# Reading a nanobody interface on MgsR, one mutation at a time

Target, the regulatory protein MgsR: MSYIFLQYPKCSTCKKAQNWLNWNKVSYESRHIVDETPSIDELTTWIEKSGLPVEKFFNSNGIVYKNMGLKDKLPEMSKEEKIDLLSTNGMLIKRPIFVSDNLVLIGFKEADWKKILEL

Starting nanobody: QVQLQESGGGLVQAGGSLRLSCAASAAISSINAMGWYRQAPGKERAAAAAAVGKYSFLAADSVKGRFTISRDNAKNTVYLQMNSLKPEDTAVYYCAAGIRTGGGLAYWGQGTQVTVSS

The two are predicted to dock like this:
Amino acid sequence: MSYIFLQYPKCSTCKKAQNWLNWNKVSYESRHIVDETPSIDELTTWIEKSGLPVEKFFNSNGIVYKNMGLKDKLPEMSKEEKIDLLSTNGMLIKRPIFVSDNLVLIGFKEADWKKILEL
Amino acid sequence: QVQLQESGGGLVQAGGSLRLSCAASAAISSINAMGWYRQAPGKERAAAAAAVGKYSFLAADSVKGRFTISRDNAKNTVYLQMNSLKPEDTAVYYCAAGIRTGGGLAYWGQGTQVTVSS
């Protein structure tokens, strides 16, 4: 089972998640969400697997989200257009993301991660 | 396959304007996402502008009111109009495109240098 941990180095939530994963001895490959921004195909797959609305994948507290005026603009856009937009800028994407072939975790919530990883 | 070629970079005085062009080998209307990115010396590459469907976005407050992304479907070309240029806009500018079946921004241009002198 190969896990990928998508994170942004300056994000305090990402740092918490990484420390928690390491403390629990979970093996993963780290991926920089900006330098290696998820593709349209990756995002489509992860959003489908997650069962979450696409809006949950947006970093709504982030400066890029605010600069683009997305609070007012996203309701006008289709699901496909939202996914396309996420792929253009990794700073738009909610982080951390923890993924494998059979799971997608978005945003660090320790109780959820503990339950799904059976820790 | 989509091939992208940037042009229009160069040296310009502060306050001046440049128009960057990104010519695509496929019809622009069939490309799902387009973006302009820039990388200043010693900095990470950052998004400057994005076009998705009929929507255009500017990623940074520092370029609002100065930069405009547009396209000409007849010429298969995307433009970045840059007005009121500042020395901090000095960077290599890249065009990139995403197609739903091609993974991410799978198609990148070679980059064009923009240098803004004070």
């Amino acid at each position: 089972m190969s896990y990928i941990f998508l994170q942004y180095p300056k994000c305090s939530t990402c740092k918490k998640a990484q420390n928690w994963l390491n403390w629990n001895k979970v093996s993963y490959e780290s991926r920089h969400i900006v330098d290696e921004t998820p593709s349209i195909d990756e995002l489509t797959t992860w959003i489908e697997k997650s069962g979450l609305p696409v809006e949950k994948f947006f970093n709504s507290n982030g400066i890029v989200y605010k600069n683009m005026g997305l609070k007012d603009k996203l309701p006008e856009m289709s699901k496909e257009e939202k996914i396309d937009l996420l792929s253009t800028n990794g700073m738009l994407i909610k982080r951390p993301i923890f993924v494998s072939d059979n799971l997608v975790l978005i945003g660090f919530k320790e109780a959820d991660w503990k339950k799904i990883l059976e820790l | 396959q989509v091939q992208l070629q940037e042009s229009g970079g160069g040296l310009v005085q502060a306050g001046g304007s440049l128009r960057l062009s990104c010519a695509a080998s496929a019809a622009i209307s069939s490309i799902n996402a387009m973006g302009w990115y820039r990388q200043a010396p010693g900095k990470e590459r950052a998004a400057a502008a994005a076009a998705v469907g009929k929507y255009s976005f500017l990623a940074a407050d520092s370029v609002k009111g100065r930069f405009t992304i547009s396209r000409d479907n007849a010429k298969n070309t995307v433009y970045l109009q840059m007005n009121s240029l500042k020395p901090e806009d000095t960077a290599v500018y890249y065009c990139a495109a995403g197609i739903r079946t091609g993974g991410g921004l799978a198609y990148w241009g070679q980059g064009t240098q923009v240098t803004v002198s004070s």

MgsR is a stress-response regulator from *Bacillus subtilis*. Every structure and every ranking below was computed, and none of the binding has been tested at the bench.

In the starting model, the nanobody sat on a mostly helical face of the target with two characters. One part was greasy, built from Met68, Leu70, Met77 and Leu85. The other was acidic, with Glu80, Glu81 and Asp84 close together and Asp41 nearby. The binder's CDR2 covered the greasy part: Phe57 lay against all four of those residues and Lys73, while Tyr55 sat beside Lys73, Glu76, Met77 and Glu81. From CDR3, Arg100 formed a salt bridge with the target's Asp84 and rested on Ile40 and Glu80. Ala33 in CDR1 touched Asp84, and the framework residue Tyr37 hydrogen-bonded to the backbone of Thr88.

Each step changed two binder residues in the current lead, the best-ranked design up to that point.

## Step 1: Y55W and A106R

Tyr55, in CDR2, lay against the target's Lys73, Glu76, Met77 and Glu81 and hydrogen-bonded to the backbone of Glu76. Ala106, near the end of CDR3, had no steady contact with the target.

The double mutant ranked higher than the start and became the current lead. Trp55 kept its contact with Lys73, Glu76 and Met77 and now hydrogen-bonded to Glu81, while Arg106 hydrogen-bonded to the backbone of Ser87. Gly104 also gained a backbone hydrogen bond to Asp41. A larger aromatic ring and a longer polar side chain probably both suited their surroundings, but the step did not separate them.

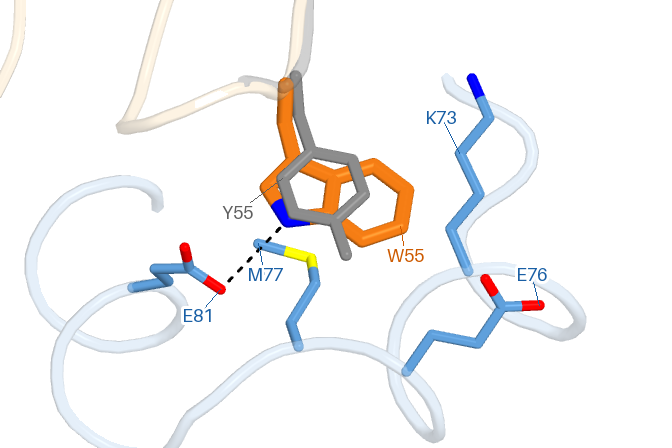
Y55W, with the old side chain in gray, the new one in orange and the target's Lys73, Glu76, Met77 and Glu81 in blue. Dashes in these pictures mark polar contacts in a single prediction; a bond that most other predictions lack is treated as absent in the text.

## Step 2: L58I and G103R

Leu58, in CDR2, only grazed the target's Asn67 and Met68. Gly103, in CDR3, was similarly marginal beside Asp41.

The calculation put this variant level with the current lead, which stayed in place. Ile58 grazed the same two residues, as expected for such a similar side chain. Binder residues 101, 102 and 103 all gained backbone hydrogen bonds to Asp41, yet these extra bonds brought no predicted benefit, and the contacts do not say why.

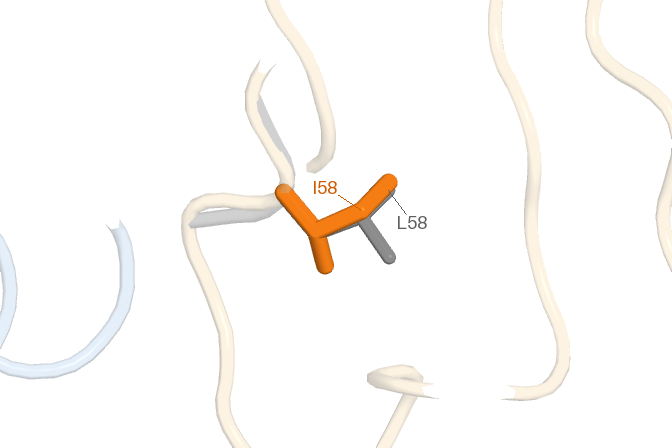
L58I, where no target residue is close enough to be drawn.

## Step 3: A33V and G53R

Ala33, in CDR1, rested on the target's Asp84. Gly53, in CDR2, made only slight contact with Glu81.

This pair was strongly disfavored by the calculation, and the lead was kept. Arg53 did find the acidic patch, with a salt bridge to Asp84 and contact with Glu80, and Val33 touched Asp84 and Thr88. But the whole binder moved. Tyr37 lost its hydrogen bond to Thr88, Ala50 came away from Thr88, and Val52 came away from Leu85. The added bulk and charge were probably accommodated only at the expense of contacts already in place.

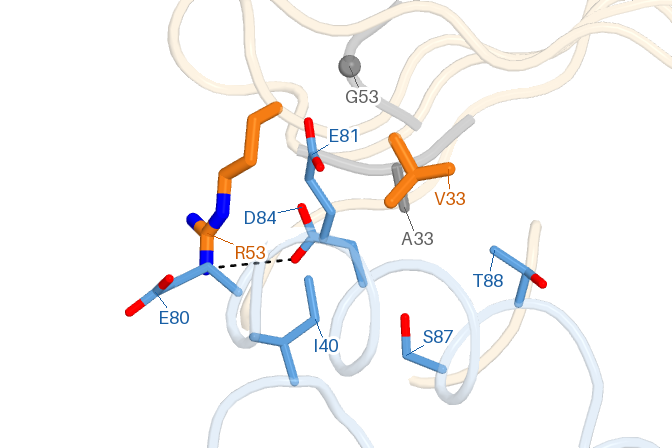
A33V and G53R, with the target's Ile40, Glu80, Glu81, Asp84, Ser87 and Thr88.

## Step 4: F57L and I99F

Phe57, in CDR2, was buried among the target's Met68, Leu70, Lys73, Met77 and Leu85. Ile99, in CDR3, brushed Ile40.

There was no real change in rank, so neither mutation was carried forward. Leu57 still covered Met68, Lys73 and Leu85 but gave up Leu70 and Met77, and Phe99 brushed Ile40 much as isoleucine had. Leucine is smaller than phenylalanine but equally greasy, which may be why the loss of contact was tolerated.

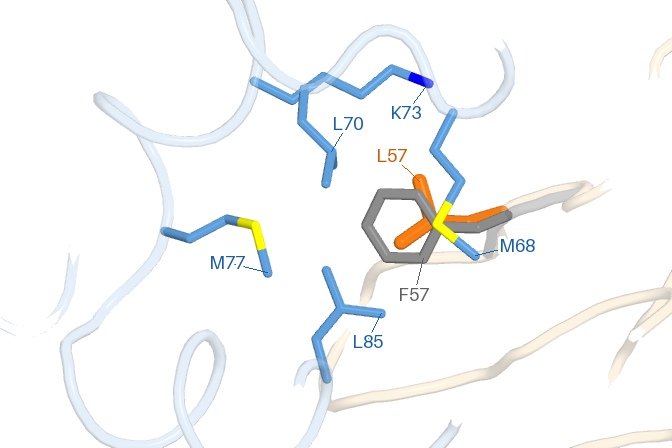
F57L, with the target's Met68, Leu70, Lys73, Met77 and Leu85.

## Step 5: F57M and A59Y

Phe57 was replaced again, this time by methionine. Its neighbor Ala59, also in CDR2, made a backbone hydrogen bond to the target's Asn67.

The variant was expected to be a much weaker binder than the current lead, which was retained. Met57 was left with slight contact to Lys73 alone, and Tyr59 skimmed Asn67 and Met68 without the backbone hydrogen bond. The binder shifted, and Ala33, Tyr37 and Ala50 all lost their contacts with the target. The bulk of Tyr59 could have forced this movement, though methionine may have contributed.

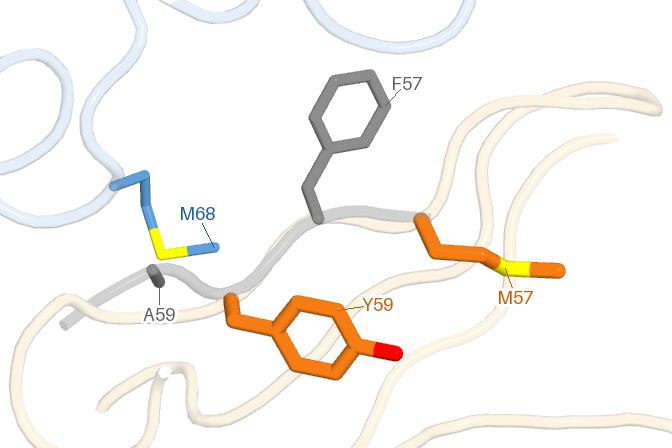
F57M and A59Y, with the old binder laid onto the new pose and the target's Met68 drawn.

## Step 6: R100W and G104V

Arg100, in CDR3, rested on the target's Ile40 and Glu80, hydrogen-bonded to the backbone of Glu80 and formed a salt bridge with Asp84. Gly104 made a backbone hydrogen bond to Asp41.

The pair ranked far lower, and the lead did not change. The model no longer placed the binder reliably, so no new contacts can be described. Tryptophan has no charge to offer Asp84, a likely part of the problem, but the effect of G104V cannot be separated from it.

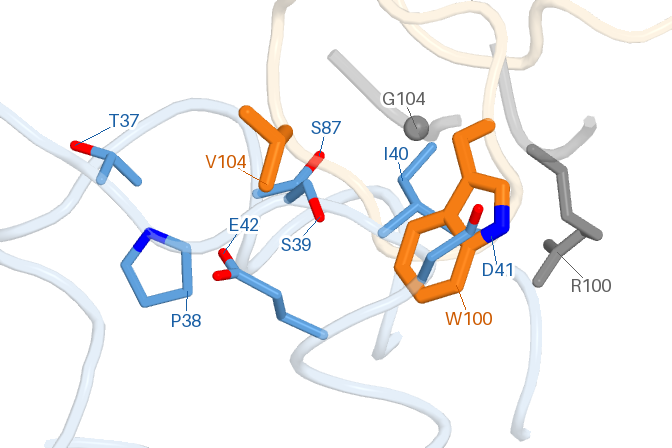
R100W and G104V, laid onto the earlier design's pose, with the target's Thr37, Pro38, Ser39, Ile40, Asp41, Glu42 and Ser87.

## Step 7: T101G and G103R

Thr101, in CDR3, had no steady contact with the target. Gly103 lay at the edge of Asp41, and its change to arginine had already appeared in step 2 beside a different partner.

This combination was favored by the calculation, and both mutations entered the current lead. Gly101 made a backbone hydrogen bond to Asp41, while the one from Gly104 disappeared. Arg103 still made only slight contact with Asp41. Glycine's flexibility may have helped the loop settle against Asp41, but neither mutation was tested alone.

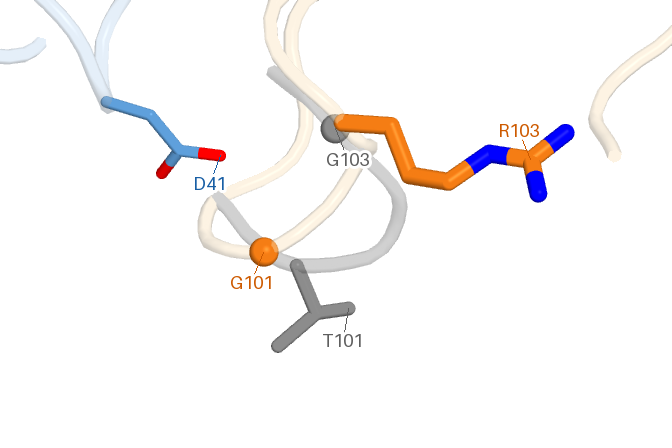
T101G and G103R, with the target's Asp41.

## Step 8: A33V and G53R

The pair from step 3 returned on the new lead. Ala33 again rested on the target's Asp84, and Gly53 again had only slight contact with Glu81.

It ranked lower once more, though by less than before, and the lead stood. Val33 touched Asp84 and Thr88, but Arg53 made no salt bridge this time and merely skirted Glu81. Binder Asn32 gained a hydrogen bond to Asp84, while Trp55 lost its contact with Lys73. That loss may have mattered more than the gains.

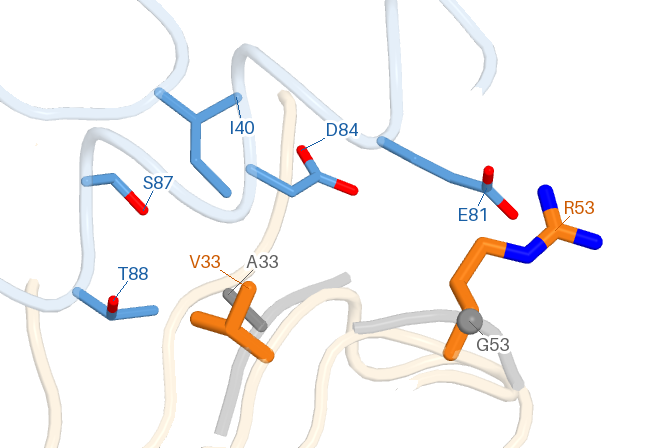
A33V and G53R, with the target's Ile40, Glu81, Asp84, Ser87 and Thr88.

## Step 9: W55E and R100F

Trp55 covered the target's Lys73, Glu76, Met77 and Glu81 and hydrogen-bonded to Glu81. Arg100 held its salt bridge with Asp84 and rested on Ile40 and Glu80.

The result was a steep drop in rank, and neither mutation was kept. No dependable placement of the binder came out of the model. Charge offers a plausible reason: Glu55 would bring a negative group near Glu76 and Glu81, and Phe100 would leave Asp84 without its positive partner.

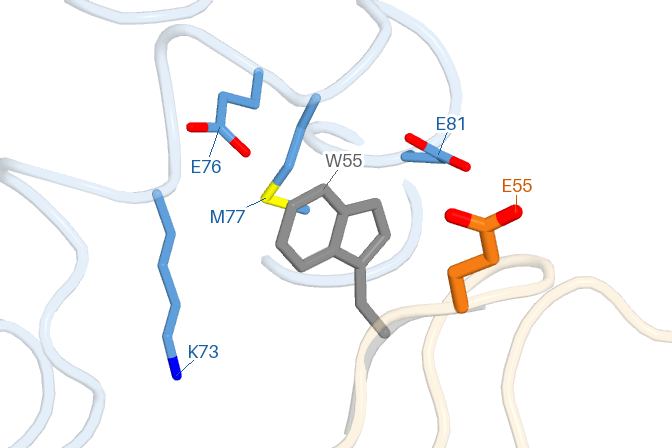
W55E, laid onto the earlier design's pose, with the target's Lys73, Glu76, Met77 and Glu81.

## Step 10: W55G and G101T

Trp55 was changed again, now to a residue with no side chain. Gly101, which made a backbone hydrogen bond to the target's Asp41, went back to the original threonine.

The calculation strongly disfavored the variant, leaving the lead as it was. The predicted arrangement was again too uncertain to read contacts from. Glycine cannot replace the broad aromatic surface of tryptophan, which probably hurt, but the return of Thr101 clouds the comparison.

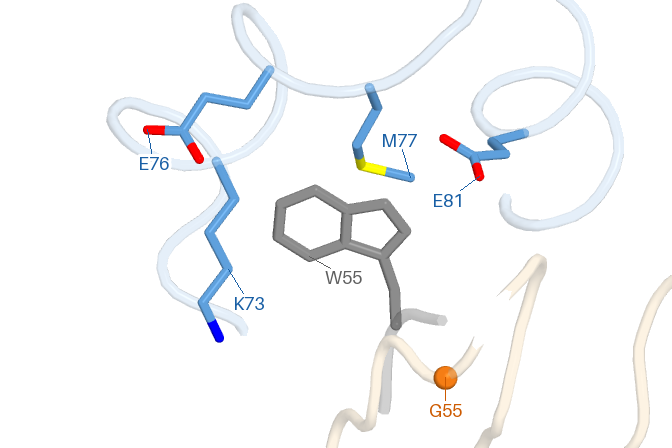
W55G, laid onto the earlier design's pose, with the target's Lys73, Glu76, Met77 and Glu81.

## Step 11: M34W and L58I

Met34, in CDR1, just reached the target's Thr88. Leu58 skimmed Asn67 and Met68, and its change to isoleucine had been seen in step 2.

The double mutant was expected to be a stronger binder, and Trp34 and Ile58 joined the current lead. Yet both new residues made the same slight contacts as the old ones. The contacts therefore do not explain the gain, and it cannot be assigned to either mutation.

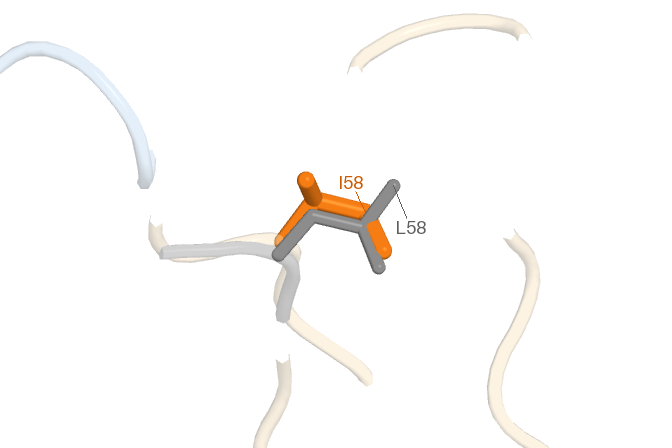
L58I, where no target residue is close enough to be drawn.

## Step 12: G101L and R103N

Gly101 made its backbone hydrogen bond to the target's Asp41, and Arg103 lay at the edge of the same residue.

The variant fell far below the lead, which was retained. Its position on the target could not be predicted with any assurance. Leucine adds greasy bulk beside an acidic residue, and asparagine removes a positive charge there. Either could plausibly have contributed.

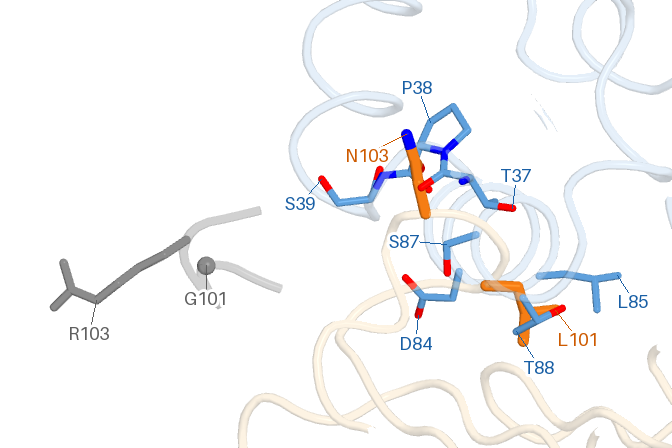
G101L and R103N, laid onto the earlier design's pose, with the target's Thr37, Pro38, Ser39, Asp84, Leu85, Ser87 and Thr88.

## Step 13: W55P and R100K

Trp55 still covered the target's Lys73, Glu76, Met77 and Glu81. Arg100 combined its salt bridge to Asp84 with a hydrogen bond to the backbone of Glu80.

Predicted binding was much weaker, and the lead survived unchanged. The model gave no trustworthy interface. Lysine keeps the positive charge but proline loses the aromatic ring, so the loss of Trp55 is a reasonable suspect. Whether Lys100 alone would have been tolerated remained open.

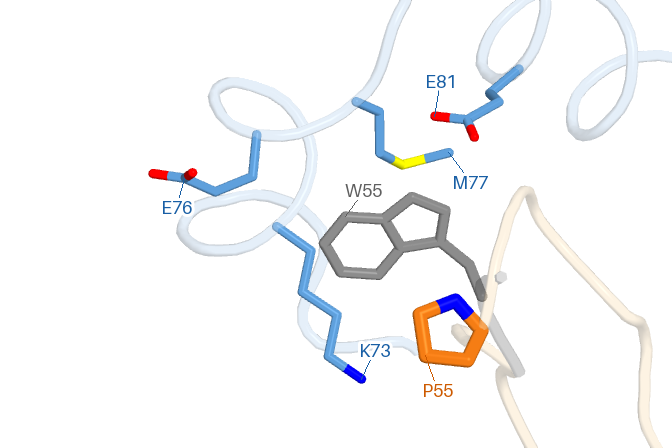
W55P, laid onto the earlier design's pose, with the target's Lys73, Glu76, Met77 and Glu81.

## Step 14: W55H and R106Q

Trp55 was replaced by a smaller aromatic residue. Arg106, which hydrogen-bonded to the backbone of the target's Ser87, became an uncharged polar one.

This version ranked lower, and neither mutation was adopted. His55 kept the hydrogen bond to Glu81 but touched only Met77 otherwise, and Gln106 had no steady contact. Histidine's smaller ring and glutamine's shorter side chain probably covered less of the target.

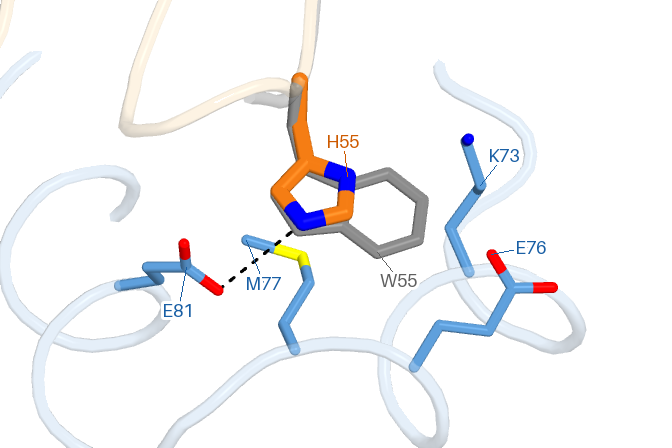
W55H, with the target's Lys73, Glu76, Met77 and Glu81.

## Step 15: G102P and R103K

Gly102 made a backbone hydrogen bond to the target's Asp41. Arg103 lay beside the same residue with little contact.

The calculation disfavored the pair, so the lead held. Lys103 formed a salt bridge with Glu36, and the binder's Glu44 formed another with the target's Lys10. But the binder had moved: Ala50 lost Thr88, Trp55 lost Lys73, and Arg100 lost its contact with Glu80. Proline's rigidity may have disturbed the loop, and the new salt bridges did not make up for it.

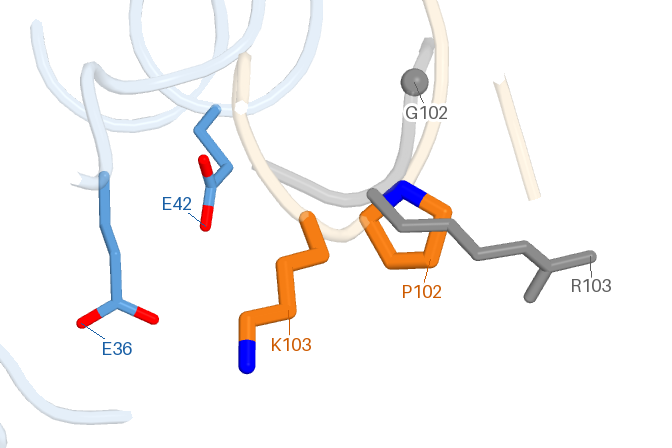
R103K and G102P, with the old binder laid onto the new pose and the target's Glu36 and Glu42.

## Step 16: A33I and G98A

Ala33 rested on the target's Asp84. Gly98, at the start of CDR3, came only marginally near Ile40.

The variant was expected to be a weaker binder, and the lead remained. Ile33 reached Ile40 as well as Asp84, while Ala98 changed little. However, Gly101 and Gly102 both lost their backbone hydrogen bonds to Asp41. Extra bulk at one or both positions may have displaced CDR3.

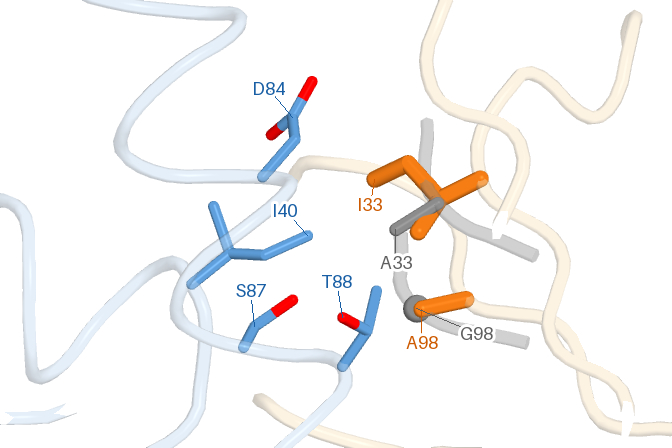
A33I and G98A, with the target's Ile40, Asp84, Ser87 and Thr88.

## Step 17: R100H and R106Q

Arg100 held Asp84 by a salt bridge, hydrogen-bonded to the backbone of Glu80 and rested on Ile40. Arg106 hydrogen-bonded to the backbone of Ser87.

The pair ranked far lower and was not carried forward. His100 made only faint contact with Ile40 and Asp84, and Gln106 made none that lasted. Ala33 and Gly102 lost their contacts too. Histidine is shorter than arginine and less reliably charged, a likely handicap beside these acids.

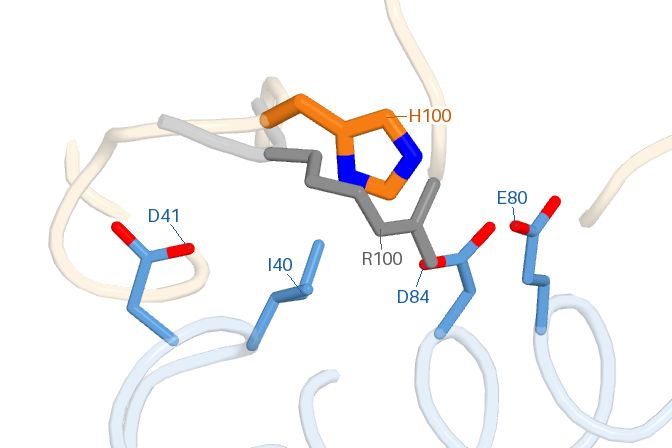
R100H, with the target's Ile40, Asp41, Glu80 and Asp84.

## The final design

The best design was the lead from step 11. It carried M34W, Y55W, L58I, T101G, G103R and A106R, and it ranked far above the start.

Final nanobody: QVQLQESGGGLVQAGGSLRLSCAASAAISSINAWGWYRQAPGKERAAAAAAVGKWSFIAADSVKGRFTISRDNAKNTVYLQMNSLKPEDTAVYYCAAGIRGGRGLRYWGQGTQVTVSS

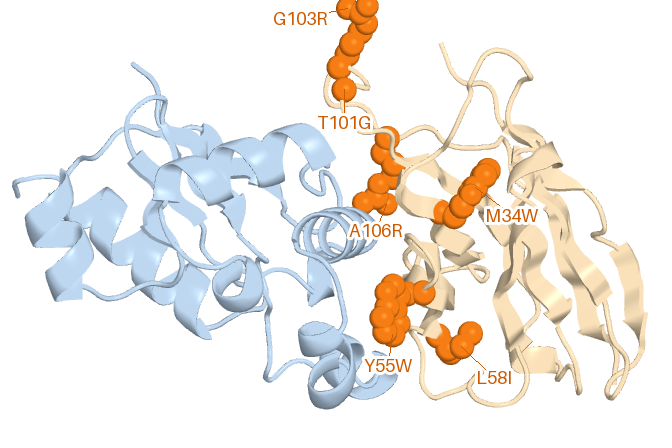
The whole final complex, with the target in pale blue, the binder in pale orange and the side chains that differ from the start as orange spheres.

## What this target wants from a binder

The predictions favored a large aromatic residue at binder position 55, where tryptophan covered Lys73, Glu76, Met77 and Glu81. Glutamate, glycine, proline and histidine all ranked lower there, although each came with a second mutation. At position 57, the greasy pocket formed by Met68, Leu70, Met77 and Leu85 suited phenylalanine. Leucine seemed tolerable, while methionine appeared only in a poor pair.

Position 100 called for arginine, facing Asp84 and Glu80. Tryptophan, phenylalanine, lysine and histidine all fell far behind, again always in pairs. Arginine at 106 was also favored for its reach to the Ser87 backbone, and glutamine lost that contact both times.

Small residues suited the tight places. Ala33 was better left alone, since valine and isoleucine appeared only in lower-ranked variants. Glycines at 101 and 102 let the CDR3 backbone meet Asp41. Tyr37, Ala50 and Val52 supported the interface but were never varied, so their tolerance is unknown. Trp34 and Ile58 came with a predicted gain that the contacts do not explain.

The predictions advised against negative charge near Glu76 and Glu81, and against bulk where the binder already fitted closely. They also gave a broader warning: a new salt bridge was worth little when the binder had to shift and give up established contacts to make it.